Mutational analysis of a minibinder against a Streptomyces TfoX/Sxy family protein

A loop phenylalanine, lying between the second and third helices of the modelled binder, marked the site on the target, a TfoX/Sxy family protein from Streptomyces (possibly a single domain of it). Further aromatic residues and several lysines lay nearby. All structures and binding effects described here were computed, and none was measured.

Target sequence: MTPDELFDRVADKLTPLEVSTGKLFGKRALKVHGKAFACLKGDYLAFKLGEGTPAHTKALALPGSELFDASGKNQPFKDWVAVPQTHADQWLRLSKTALKTLTP

Starting 71-residue binder: SMVELKKALLERVKNGKTAREQIKILQDAFASADDDAMTEKEKKIVAKLYNEMVEVLKAQEKKEAAEKKNQ

A model of the two together, with the target as the first chain:
């Protein structure tokens, strides 16, 4: 599957939770109440997990994961973790975790 | 206008006590932006504005770290 197809599947499963799609720096994003919590950049899906949280630490430890450089100018969002498509089987779970940071 | 957008962002980031906090406020503001209401030209201008503001704040963060070492 392409990154866009994988993103579409995640977005579809989150529609019942009032999640919509939009853009962040021109990249496709998952939003709830106007706030982005996941963003597709190339073959990475990035998640707003919160700096210093267990979810952030665990996601960053996944091989190939990194902090999310949304602008491409080496200015990462430190509270976001970009997770490569090689771990796409975890993208739905990580999206739900990030969603909970905005909708307790 | 872009001048008014920059003013609004600068006022919002002033709520941070340090440059690191101000960078976080700026990033959160951009994550909450209504990109769907903007044209592609406006989105490019907004992204350029973000990069410019972050560069200024990162320079200020470095300056603040140097000042702490001299106290």

Mutations were made in the binder, and each trial was compared with the baseline, the best design up to that point.

Trial 1. R to Y at position 20, Y to F at position 50 and V to I at position 56 together gave a poorer predicted binder. In the baseline, binder R20 lay near the like-charged target K78, binder Y50 rested against target F25, S71 and F77, and binder V56 had no stable contact. The variant could not be placed reliably, so no single mutation could be blamed.

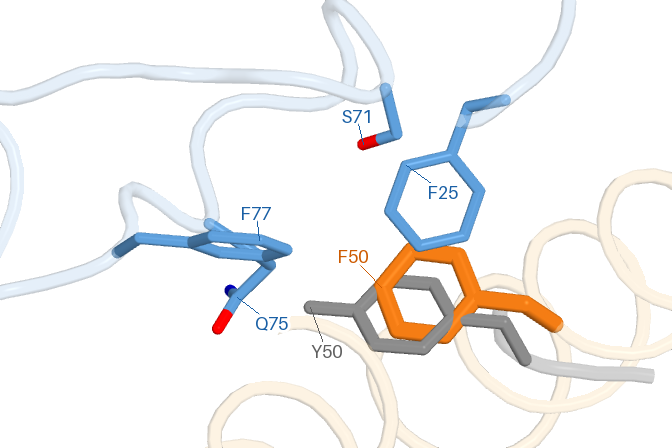
Y to F at binder position 50 beside target F25, S71, Q75 and F77, with the old side chain gray, the new one orange and target residues blue. In every panel, a dashed line is a polar contact in that particular model; the text counts only contacts that most of the models share.

Trial 2. R to Q at position 20 with K to Q at position 58 was predicted to be neutral and was not adopted. The pair removed a positive charge near target K78 and a lysine that only grazed target N74 and Q75. The binding geometry was uncertain, leaving any new contacts unknown.

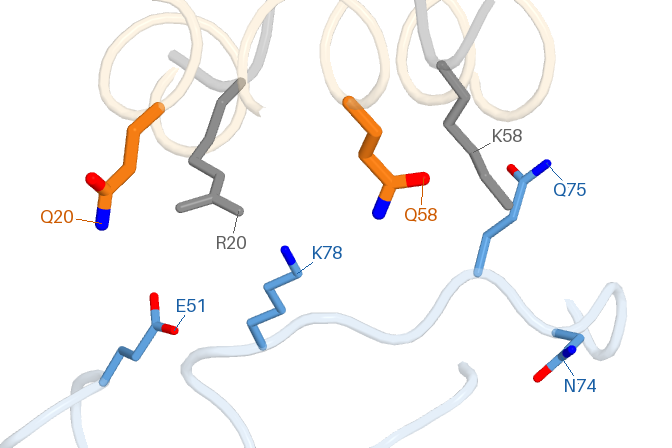
R to Q at binder position 20 and K to Q at position 58, with target E51, N74, Q75 and K78.

Trial 3. A to E at position 31 with A to K at position 47 raised predicted affinity, and both entered the baseline. Binder E31, in helix 2, kept the alanine's backbone hydrogen bond to target A36. It added salt bridges to target K35 and K48, a hydrogen bond to W80 and contact with F77, although the like-charged D79 was close. Binder K47, in helix 3, still touched target F25 but lay near target K27. A carboxylate suited to the lysines and tryptophan was the likelier source of the gain, though it was not tested alone.

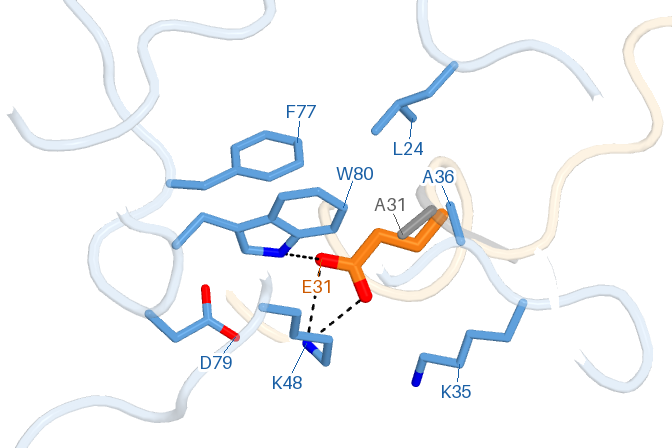
A to E at binder position 31, with target K35, A36, K48, F77 and W80 among the residues drawn.

Trial 4. R to K at position 20 with E to R at position 31 was predicted to be strongly deleterious. Binder R20 had by now formed a salt bridge with target E51, and lysine conserved that charge. Arginine at position 31, however, reversed the charge facing target K35 and K48. Repulsion was a plausible cause, but no dependable model of the complex emerged.

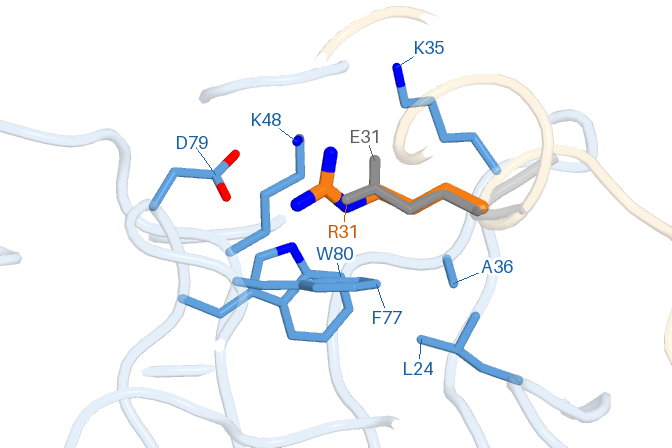
E to R at binder position 31, overlaid on the earlier design's pose, with target residues including K35, K48 and W80.

Trial 5. F to E at position 30, A to S at position 33 and D to N at position 35 were together expected to reduce affinity. Binder E30 hydrogen-bonded to the backbone of target F25 but put a charge against the nonpolar L24 and F25. Binder S33 preserved a backbone bond to target K31, whereas binder N35 lost the aspartate's contacts with target K23 and L24. Salt bridges to target K35 and E51 also disappeared. Either the lost ring or the lost loop contacts could have been responsible.

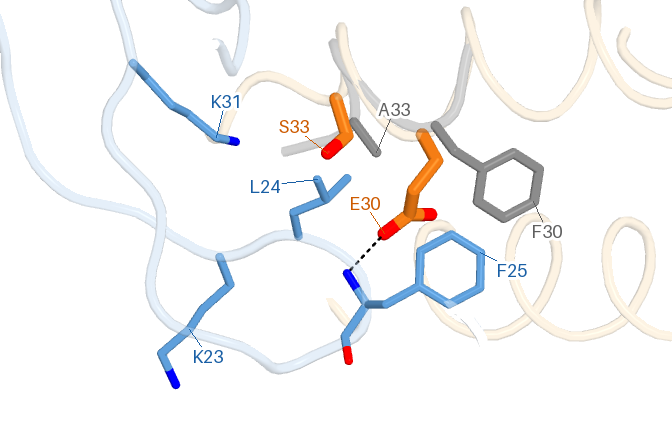
F to E at binder position 30 and A to S at position 33, with target K23, L24, F25 and K31.

Trial 6. D to S at position 28 with E to Q at position 31 made a far poorer predicted binder. Binder D28 had paired with target K35, and binder E31 with K35 and K48. Glutamine retained roughly the shape of glutamate, so the result suggested that this lysine patch needed negative charge. The variant's placement was unreliable, and the two losses could not be separated.

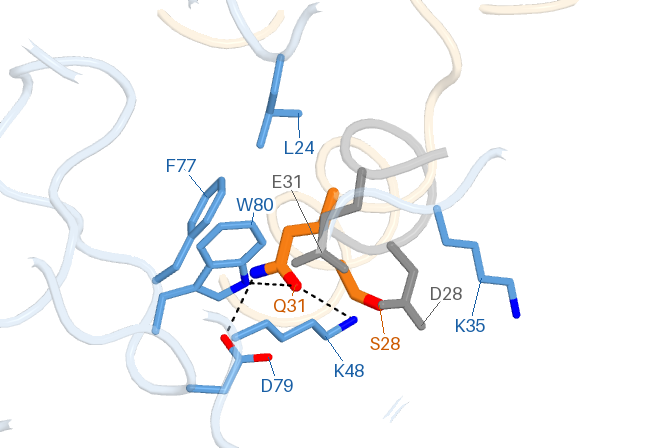
D to S at binder position 28 and E to Q at position 31, with target residues including K35, K48 and W80.

Trial 7. V to A at position 46 was predicted to be beneficial and was carried forward. Neither side chain made a lasting target contact, so the interface offered no explanation. Alanine's greater helix propensity may have helped helix 3.

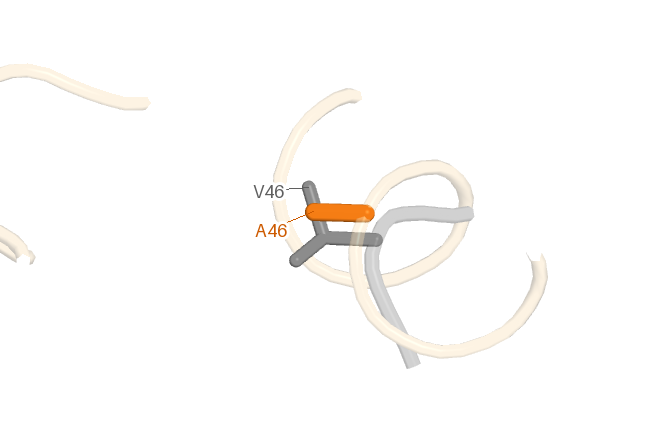
V to A at binder position 46, with no target residue close enough to be drawn.

Trial 8. I to N at position 23 was expected to enhance affinity and joined the baseline. The isoleucine in helix 2 had no stable partner, whereas the asparagine hydrogen-bonded to the backbone of target P76. The binder shifted, bringing its L26 against target F77 and its Q27 against D79 and W80, while binder E31 left F77 and binder K47 left F25. The amide appeared to anchor the helix to this target loop.

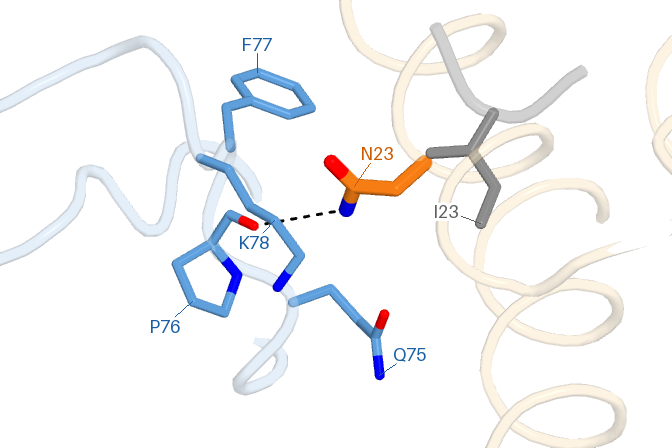
I to N at binder position 23, with target Q75, P76, F77 and K78.

Trial 9. With L to T at position 57, predicted affinity was lower. The leucine in helix 3 had lain against target Q75, which the shorter threonine scarcely reached. Binder N23 exchanged its bond to target P76 for one to Q75, binder L26 left target F77, and binder K24 lost a salt bridge to target D79. A larger nonpolar side chain probably helped to seat this loop.

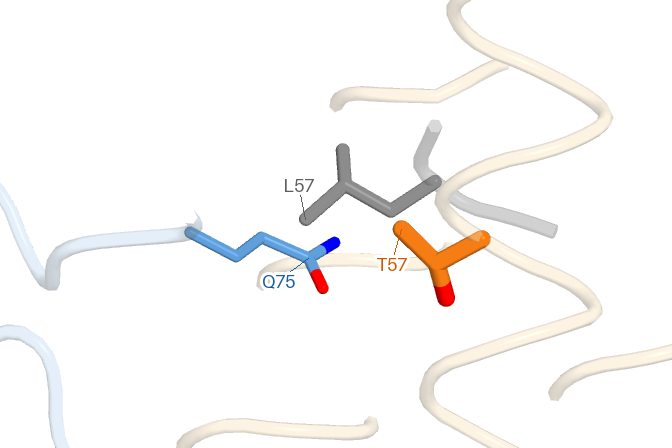
L to T at binder position 57, with target Q75.

Trial 10. D to Y at position 35 with L to S at position 57 was expected to reduce affinity sharply. Binder D35, in the loop after helix 2, had hydrogen-bonded to the backbone of target K23, F25 and G26. Tyrosine touched K23 and F25 but made none of those bonds, consistent with a carboxylate being better suited to backbone NH groups. Binder S57 hydrogen-bonded to target Q75, yet the contacts of binder N23 and L26 with target P76 and F77 were lost, as in trial 9. Both mutations may have contributed.

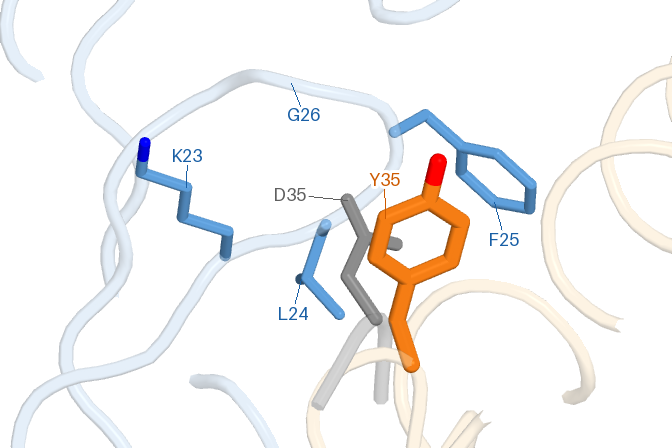
D to Y at binder position 35, with target K23, L24, F25 and G26.

Trial 11. K to R at position 24 left predicted affinity essentially unchanged, and the lysine stayed. Both residues formed a salt bridge with target D79, suggesting that either positive side chain would serve.

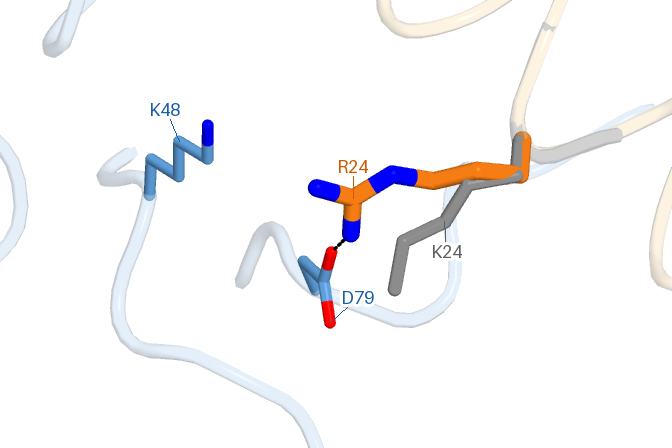
K to R at binder position 24, with target K48 and D79.

Trial 12. Y to F at position 50 with L to I at position 57 produced a better predicted binder, which became the baseline. Binder Y50 had touched only target F25 in the preceding baseline, while F50 also reached S71 and F77. Binder I57 preserved the contact with target Q75. Losing the hydroxyl may have let the ring settle between the target phenylalanines. The same mutation was part of the poorer variant in trial 1, however, and was never tested alone.

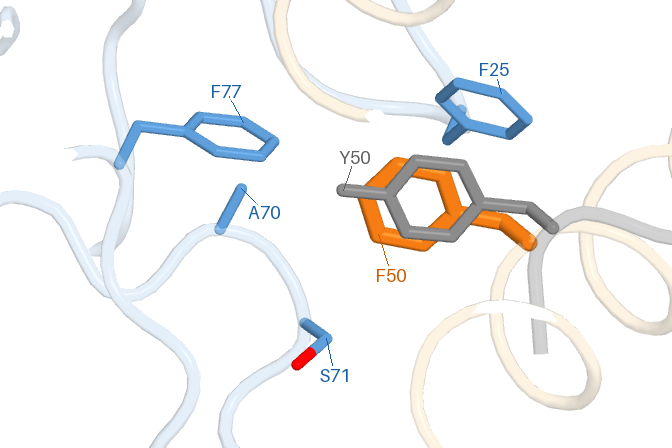
Y to F at binder position 50, with target F25, A70, S71 and F77.

Trial 13. Predicted affinity fell steeply with N to V at position 23. Valine could not reproduce the asparagine's hydrogen bonds to target Q75 and the P76 backbone, and the contacts that binder L26 and Q27 had gained in trial 8 were lost. These two single-mutation trials both pointed to a need for a polar side chain here.

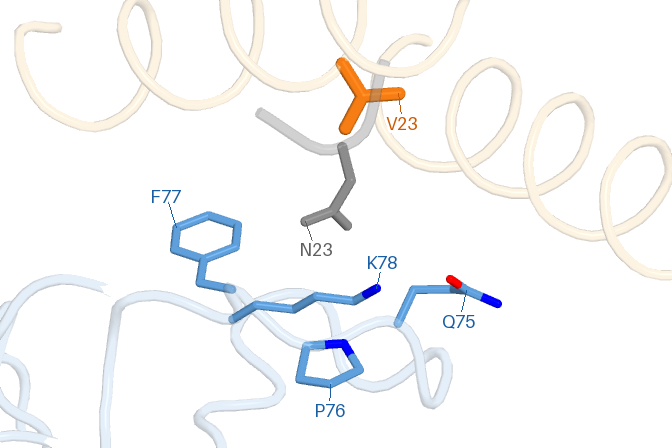
N to V at binder position 23, with target Q75, P76, F77 and K78.

Trial 14. N to K at position 15, R to Y at position 20 and A to I at position 37 were jointly predicted to be neutral, and the baseline stood. Binder positions 15 and 37 made no persistent target contact before or after. Binder Y20 replaced the salt bridge to target E51 with a hydrogen bond and lay against E51 and K78, possibly an even exchange. Binder D34 lost a salt bridge to target K31.

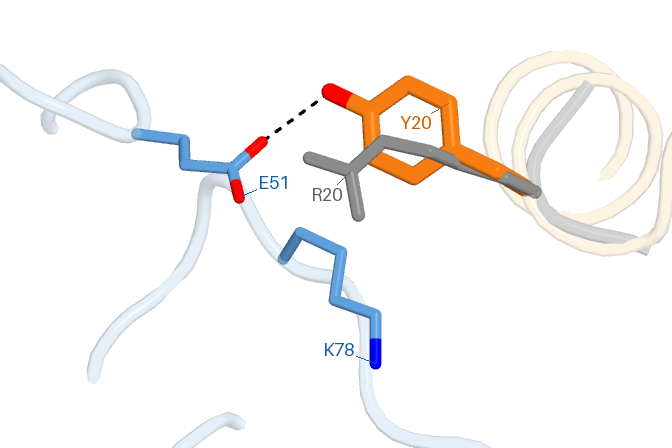
R to Y at binder position 20, with target E51 and K78.

Trial 15. For K to M at position 6, R to Y at position 20 and N to D at position 51, predicted affinity was higher, and all three were kept. Binder M6, in helix 1, reached target F25, which the lysine had not stably touched. Binder D51 turned a simple contact with target K73 into a salt bridge, and binder Y20 again hydrogen-bonded to target E51. Binder N23 and Q27 gained bonds to the backbone of target K78 and D79, respectively. Given trial 14, the methionine and aspartate were the likelier contributors, although neither was isolated.

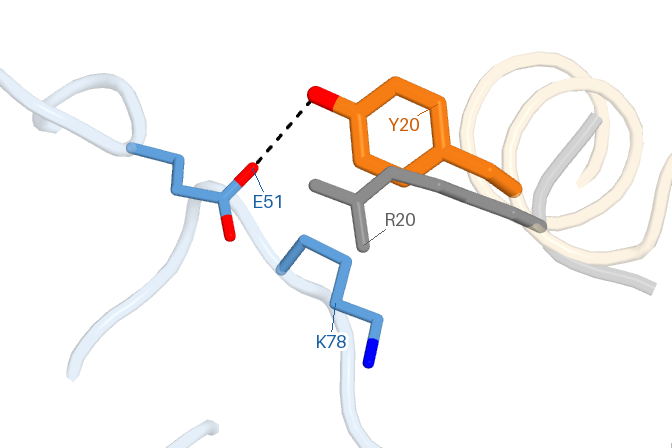
R to Y at binder position 20, shown alongside target E51 and K78.

Trial 16. K to N at position 58 had no appreciable predicted effect and was not retained. The asparagine kept the hydrogen bond to the backbone of target K73 and gained one to Q75, perhaps offsetting the loss of the lysine's packing against K73.

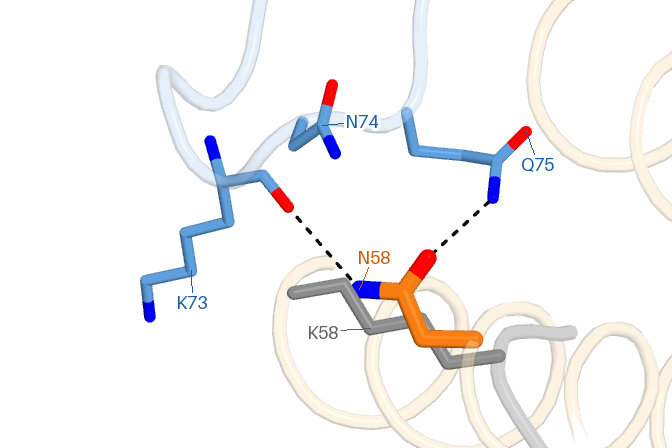
K to N at binder position 58, with target K73, N74 and Q75.

The best design was that of trial 15, a far better predicted binder than the start, with a confidently modelled interface. Its new residues were M6, Y20, N23, E31, A46, K47, F50, D51 and I57.

Final sequence: SMVELMKALLERVKNGKTAYEQNKILQDAFESADDDAMTEKEKKIAKKLFDEMVEVIKAQEKKEAAEKKNQ

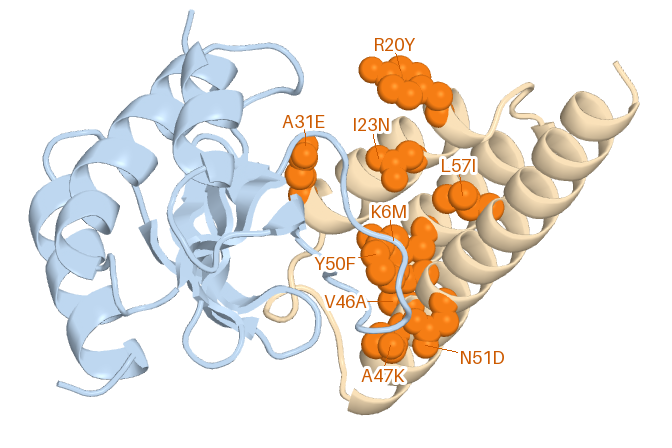
The final complex, with the target pale blue, the binder pale orange and side chains that differ from the start as orange spheres.

Overall, the predictions favored nonpolar side chains around target F25 and F77, supplied by binder F30 and F50 with M6 and L26 alongside. They favored acidic residues at binder positions 28 and 31, facing target K35, K48 and W80, and possibly at position 51, facing K73. Along the target's loop backbones, they favored asparagine at binder position 23, beside P76 and K78, and aspartate at position 35, beside F25 and G26. Leucine or isoleucine at binder position 57 suited target Q75, while positions 20, 24 and 58 tolerated some substitution. The clearest things to avoid were valine or isoleucine at position 23 and a small polar residue at position 57. Variants with combined mutations also argued against removing or reversing the negative charge at positions 28 and 31, placing a charge at position 30, or replacing the aspartate at position 35.